# Editing a minibinder against an AhpC/TSA domain protein

The target is an alkyl hydroperoxide reductase subunit C/thiol specific antioxidant domain-containing protein from Cytophagales: MMRRGLLIFFIGGILSSGFAQSPEIENIQLKDLRNKSVSISAKDKSAVIIFMGTDCPITQKYVSRIKEIVGKFSSTTDFYGVFPNQFSIKEIKRFRKDYKLSIHFLRDEKMELAHSLKATVTPEVFLIDAGGQLQYQGAIDNWFYELGKYRLNTTEQYLIDALTALNNGEQPPVKHTEAIGCFIQMSHEMKHH

The starting binder has 63 residues: MSKYSLEDKIKYYLHNIIQSLAFIEAYEDDPDKESKEAKKQFKQDKKNFIKHFKEFKKLLKQL

Predicted complex (target, then binder):
């Protein structure tokens, strides 16, 4: 490309990390468990998006902790369990029944939400404040630190601390962590976009 | 968009097998291993392992 106006735009691409921190998720269509198109909105309350896998051992272990967090924060936060399209609606319904987790369950039919948020594993969480800004992404806590390795007791409560900070009108003390989990499978086409 | 590579599918099940095995091994040293919750999760970890190992074997035959 001989004109370099847009290449200087890639120095501004350092600034495009700000776009990744404020995704426009309201335009992304997901499927509810009745296969109806819906979208996630964080207008009145913050939203927590939890990517989940029905047969993911790490997701399954986290269900009890997710229930505790939902119980503490549901008055100020809407919680969404989002399943990559590698999981069927039938499997998601079975998961809801087996684990009795009372949050909004959605299927990322086209994988657009996972792609937009750059989600890589289950479970991985994304906290969107009521203004639509991404405030935290990563692990729920530091329970897991490598494949097959986890702590007896967690020492860092990343999502709880972020939610507590937002409820106090403050910024999360930690804004990004690396989640350990089961791979989200992406098609070749989506990987290149 | 629904079509995943064979390699990606194999990696998925291999990693889940490793994680389930770690949970199965840790159960013997769990101080709460006799609790209802721990026993239920141990059964699930074994089910996950068996299911994923079966899928892993199927996928290897496609190589």
């Amino acid at each position: 490309m001989m004109r370099r106006g847009l290449l200087i735009f890639f120095i501004g691409g350092i600034l495009s990390s700000g776009f990744a921190q404020s995704p426009e998720i309201e335009n992304i269509q997901l499927k509810d468990l009745r296969n109806k198109s819906v979208s996630i909105s964080a207008k009145d309350k913050s939203a927590v998006i939890i990517f989940m896998g029905t047969d993911c051992p790490i997701t399954q272990k986290y269900v009890s902790r997710i229930k505790e967090i939902v119980g503490k924060f549901s008055s100020t936060t809407d919680f969404y369990g989002v399943f990559p399209n590698q999981f069927s609606i039938k499997e998601i319904k079975r998961f809801r029944k087996d684990y009795k987790l009372s949050i909004h369950f959605l299927r990322d039919e086209k994988m657009e939400l996972a792609h937009s948020l750059k989600a890589t594993v289950t479970p991985e969480v994304f906290l969107i404040d009521a203004g639509g800004q991404l405030q935290y992404q990563g692990a729920i806590d530091n329970w897991f630190y490598e494949l097959g390795k986890y702590r007896l007791n967690t020492t860092e409560q990343y999502l709880i601390d972020a939610l507590t900070a937002l409820n106090n009108g403050e910024q999360p003390p930690v804004k990004h962590t690396e989640a350990i989990g089961c791979f989200i499978q992406m098609s070749h086409e989506m990987k290149h976009h | 968009m629904s079509k995943y590579s064979l390699e990606d599918k194999i990696k998925y099940y291999l990693h889940n097998i490793i994680q389930s095995l770690a949970f199965i091994e840790a159960y013997e040293d769990d101080p709460d291993k006799e609790s209802k919750e721990a026993k239920k999760q141990f059964k699930q970890d074994k089910k996950n392992f068996i299911k994923h190992f079966k899928e892993f074997k199927k996928l290897l035959k496609q190589l």

The binder's first helix lies along the target's P57, I58 and two loop stretches, F144–Y150 and I180–S187. Its second helix faces target D55, Q60 and K61, and its N-terminal loop reaches target N85 and Q86.

Every structure and outcome here comes from a model's prediction, with no binding measured. Edits are always to the binder, and each variant is compared with the parent sequence, the best design so far.

## 1. D8→E and S20→N

Problem: In the first helix, D8 forms a salt bridge with target K191 and a backbone hydrogen bond to Q185, while S20 grazes P57. What happens if both grow, through D8→E and S20→N?

Solution: Predicted binding is much weaker. E8 keeps the salt bridge and N20 rests on P57, but the bond to Q185 disappears, as does binder K51's bridge to target D55. Either edit could be responsible.

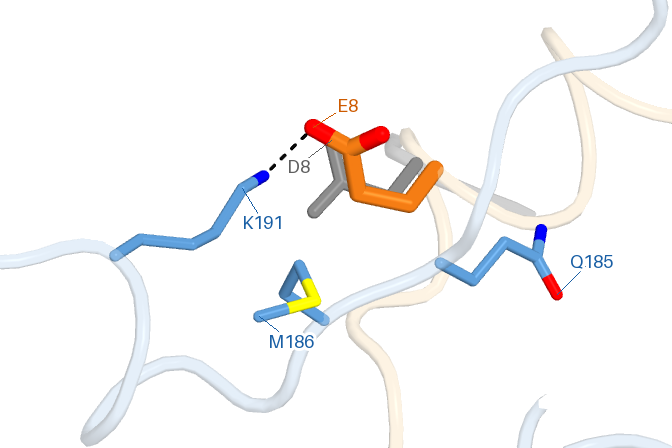
D8→E near target Q185, M186 and K191, with the old side chain gray, the new one orange and the target's residues blue. These views use one predicted model apiece and draw its polar contacts as dashes; some don't hold up in repeat predictions, and the text doesn't count them.

## 2. H52→K

Problem: H52, in the second helix, lies against target D55 and hydrogen-bonds to its side chain and backbone. How does H52→K fare?

Solution: The edit is predicted to impair binding severely. K52 makes a salt bridge with D55, but a flexible chain may be a poor substitute for a ring that packs there.

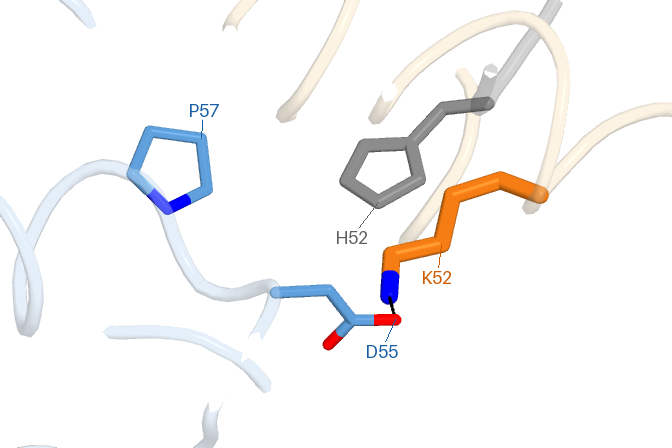
H52→K beside target D55 and P57.

## 3. K9→Q

Problem: K9, in the first helix, only brushes target Q185. Does K9→Q matter?

Solution: Predicted binding is improved, and this variant becomes the parent sequence. Q9 touches Q185 just as lightly, so the contacts do not explain the gain.

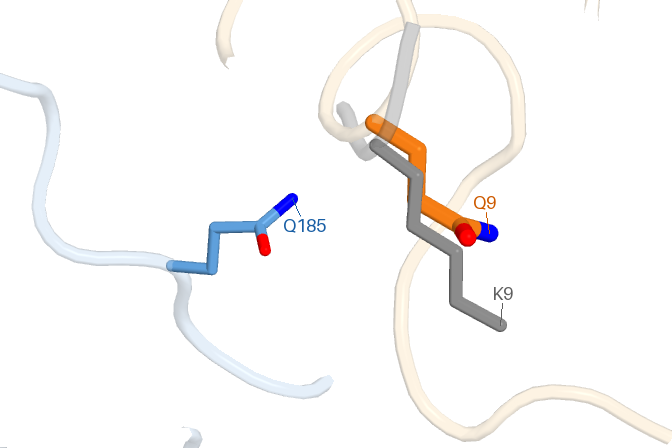
K9→Q beside target Q185.

## 4. N16→Q and Q19→E

Problem: Midway along the first helix, N16 sits on target P57 and C182, while Q19 contacts I58 and hydrogen-bonds to the G148 backbone. What do N16→Q and Q19→E do?

Solution: The variant is far less likely to bind, by the model. The binder shifts, leaving Q16 just skimming target F183, while E19 meets L147 and C182 and bonds to the F183 backbone. Charge may be costly in these largely nonpolar surroundings, though the longer Q16 could also disturb the fit.

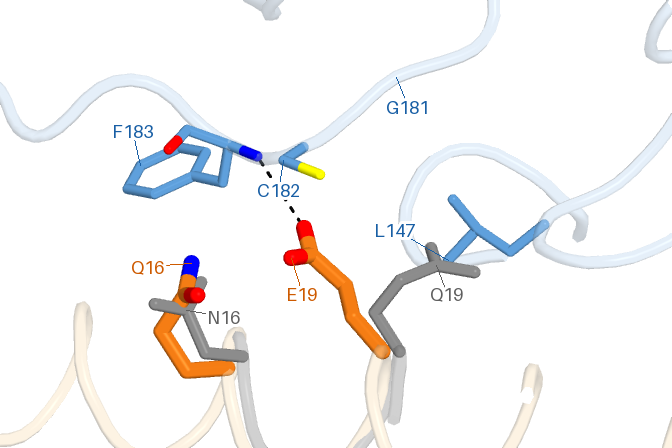
Q19→E and N16→Q, with the binders superimposed, near target L147, G181, C182 and F183.

## 5. N48→K

Problem: N48, in the second helix, hydrogen-bonds to target Q60. What follows from N48→K?

Solution: Predicted binding is sharply reduced. The model cannot place the binder reliably, so new contacts are unknown. A long, positive side chain may fit badly where a short amide sat, close to target K61.

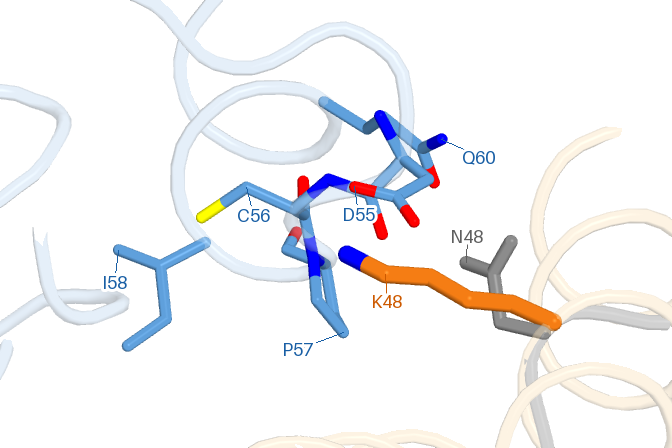
N48→K, overlaid on the parent's pose, near target D55, P57 and Q60.

## 6. Q19→K

Problem: Q19 lies between target I58 and the G148 backbone. What is the effect of Q19→K?

Solution: It is predicted to diminish binding greatly, and no dependable binding arrangement emerges. Together with the glutamate variant, this suggests that the site disfavors charge of either sign.

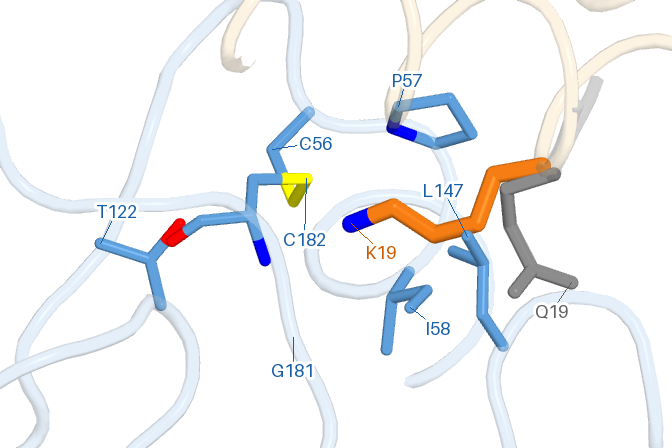
Q19→K, overlaid on the parent's pose, near target P57, I58, L147, G181 and C182.

## 7. S20→D

Problem: S20 makes only glancing contact with target P57. How does S20→D compare?

Solution: Predicted binding is weaker. D20 stays at the fringe of P57, while binder N16 loses its packing there and D8 its bond to target Q185. A side chain larger than serine may nudge the helix, although direct contacts offer little explanation.

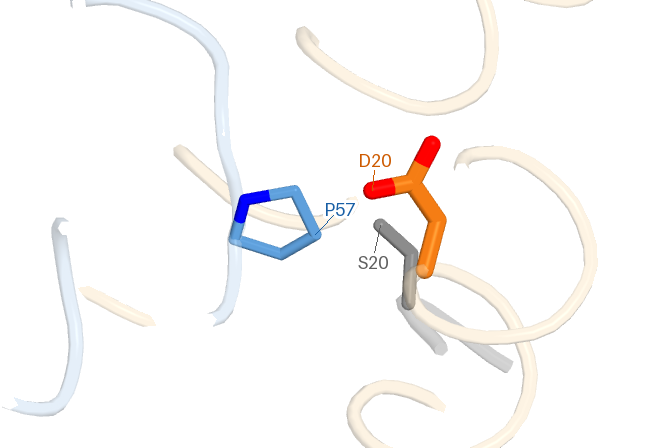
S20→D beside target P57.

## 8. F23→L and Q41→A

Problem: F23, in the first helix, covers target P57, K61, F144 and Y150. Q41, in the second, also leans on K61. What comes of shrinking both with F23→L and Q41→A?

Solution: The pair is predicted to boost binding, and both edits join the parent sequence. L23 keeps P57, K61 and F144 but gives up Y150, and A41 hardly reaches K61. Less crowding around K61 might help, but neither edit is tested alone.

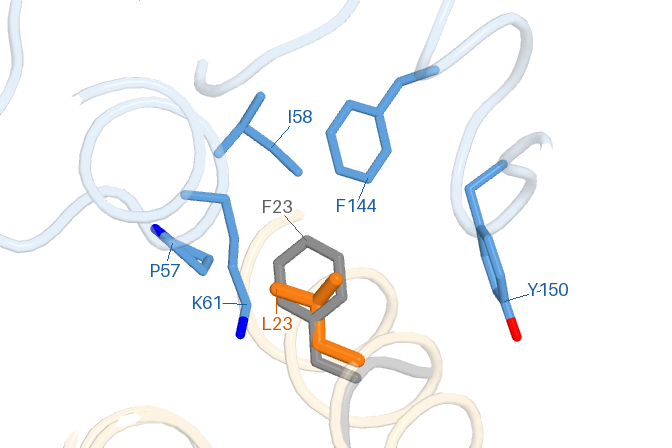
F23→L among target P57, I58, K61, F144 and Y150.

## 9. K3→N and H52→Y

Problem: K3, in the N-terminal loop, skims target N85, S187 and H188, and H52 bonds to D55. What results from K3→N with H52→Y?

Solution: Predicted binding falls steeply. N3 remains peripheral. Y52 keeps the packing and backbone bond to target D55 but loses the bond to its side chain. Tyrosine's extra reach may fit poorly, though K3→N could contribute.

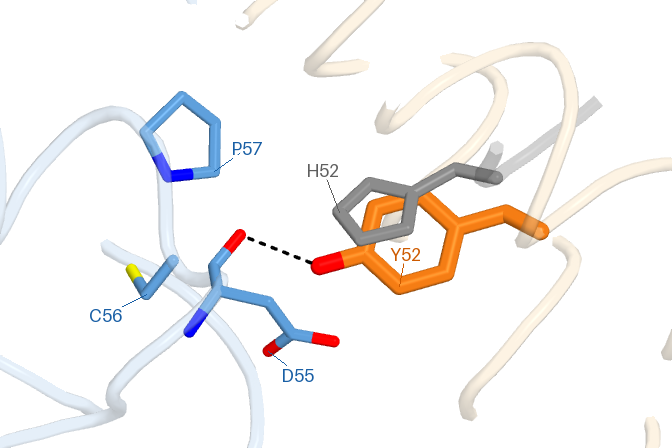
H52→Y beside target D55, C56 and P57.

## 10. K3→Y, D8→N, A22→T and N48→S

Problem: K3 sits at the interface's edge, D8 engages target Q185 and K191, A22 in the first helix rests on G148, and N48 bonds to Q60. How do K3→Y, D8→N, A22→T and N48→S fare together?

Solution: By the model, this variant is much less likely to bind. Y3 only grazes the target and T22 stays on G148, but N8 has no lasting contact and S48 loses the Q60 bond. Releasing polar anchors on both helices is a plausible cause.

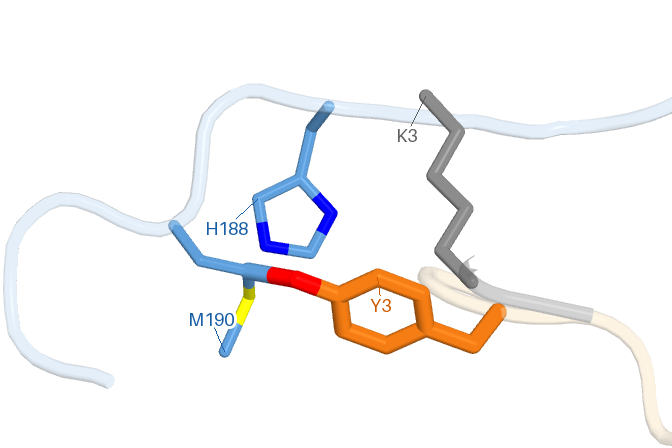
K3→Y, with the binders superimposed, near target H188 and M190.

## 11. D8→Y and Q44→L

Problem: D8 links to target Q185 and K191, while Q44, in the second helix, brushes Q60 and Y99. What do D8→Y and Q44→L bring?

Solution: They are predicted to impair binding heavily, despite new contacts. L44 packs against target Y99, and Y8 lies on Q185 and bonds to Q86 and the F183 backbone. However, binder Y12 loses its packing on F183 and Q185, so the bulky Y8 may be displacing a useful neighbor.

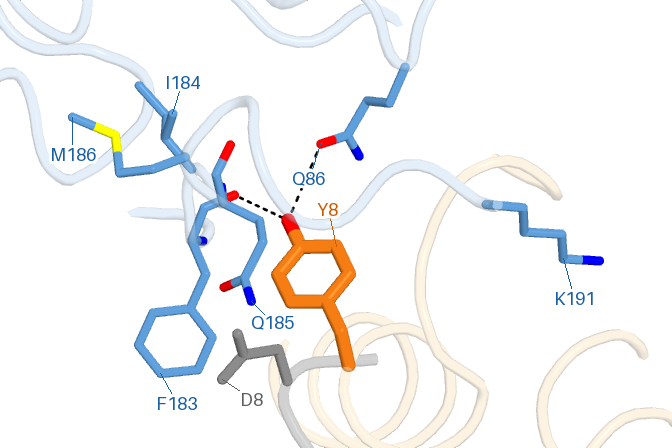
D8→Y near target Q86, F183, Q185 and K191.

## 12. L23→P

Problem: L23 nestles against target P57, K61 and F144. What does L23→P do?

Solution: Predicted binding is far weaker. P23 retains only K61, and distant binder Y4 loses its bond to target N85. Proline lacks the backbone NH that a helix needs, so it probably distorts the helix as well as covering less nonpolar surface.

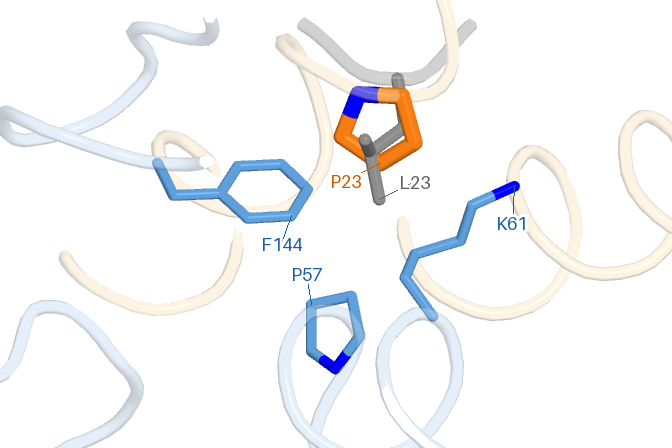
L23→P near target P57, K61 and F144.

## 13. K11→L

Problem: K11, in the first helix, lies against target F183. Does K11→L make a difference?

Solution: Predicted binding is essentially unchanged, and the parent sequence keeps K11. L11 packs on the same ring, suggesting that lysine's hydrocarbon stem already supplies what leucine offers.

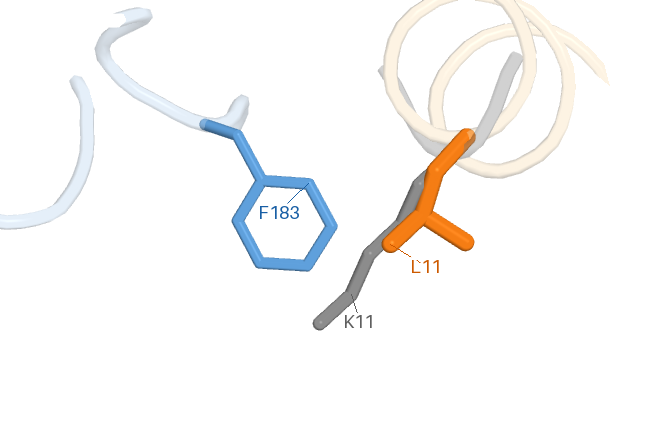
K11→L beside target F183.

## 14. D8→S, H15→Q, Q19→W and H52→F

Problem: D8 engages target Q185 and K191, H15 in the first helix contacts L147 and F183, Q19 touches I58 and L147, and H52 bonds to D55. What happens with D8→S, H15→Q, Q19→W and H52→F?

Solution: Predicted binding is stronger, and all four edits enter the parent sequence. W19 spreads across target P57, I58, F144, E146, L147, G148, I180 and G181, and hydrogen-bonds to the G181 backbone. Q15 adds contact with C182 and a bond to the F183 backbone. S8 bonds to Q185 without the K191 bridge, and F52 trades hydrogen bonds for packing on D55 and P57.

Tryptophan's broad ring and NH group seem well suited to a nonpolar pocket lined with backbone, but no single edit can be credited.

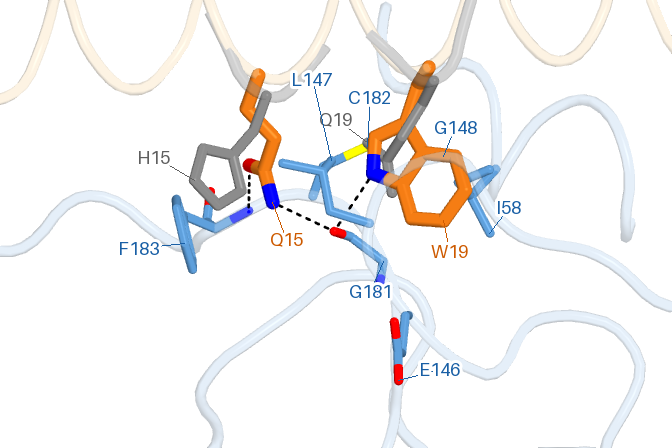
Q19→W and H15→Q among target I58, L147, G148, G181, C182 and F183.

## 15. K3→M and A22→V

Problem: K3 now lies near the like-charged target R107, and A22 rests on G148. What is the result of K3→M and A22→V?

Solution: Predicted binding stays about the same, so neither edit is kept. M3 removes the like-charge pairing and V22 adds contact with target Y150. These changes may be too peripheral to matter, or their effects may cancel.

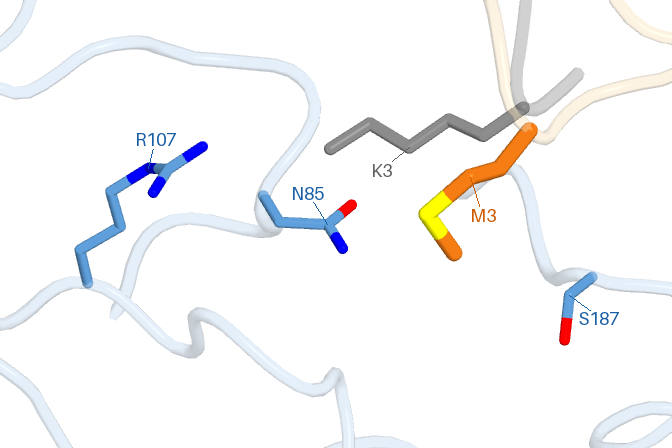
K3→M near target N85, R107 and S187.

## What this target wants from a binder

The best design is variant 14, carrying D8→S, K9→Q, H15→Q, Q19→W, F23→L, Q41→A and H52→F. Its interface is confidently modelled, and its predicted binding is much stronger than the starting binder's.

Its sequence is: MSKYSLESQIKYYLQNIIWSLALIEAYEDDPDKESKEAKKAFKQDKKNFIKFFKEFKKLLKQL

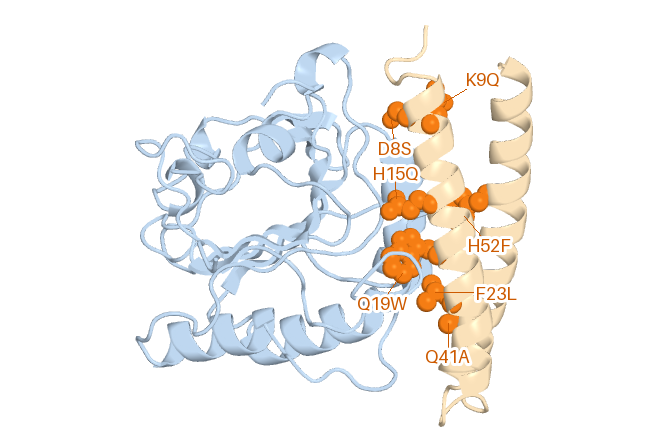
The final complex, with the target pale blue, the binder pale orange and side chains that differ from the start as orange spheres.

The predictions favor a first helix with a large, uncharged aromatic at 19, filling the space between target I58, L147 and G181, and a helix-compatible hydrophobe at 23. Around these, binder Q15 bonds to the target F183 backbone, N16 packs on P57, and a small polar residue at 8 bonds to Q185. Glutamine is preferred to lysine at 9. Binder Y4 and Y12, never edited, combine packing with hydrogen bonds to target N85 and D55, respectively.

On the second helix, the favored design has a short amide at 48 for target Q60, a compact ring at 52 over D55 and P57, and D45 paired with K61. Binder positions 11 and 22 appear more forgiving.

The predictions argue against charge at 19, lysine at 48 or 52, aspartate at 20 and proline at 23. Larger side chains at 8 and tyrosine at 52 are also suspect, though they appear only alongside other edits.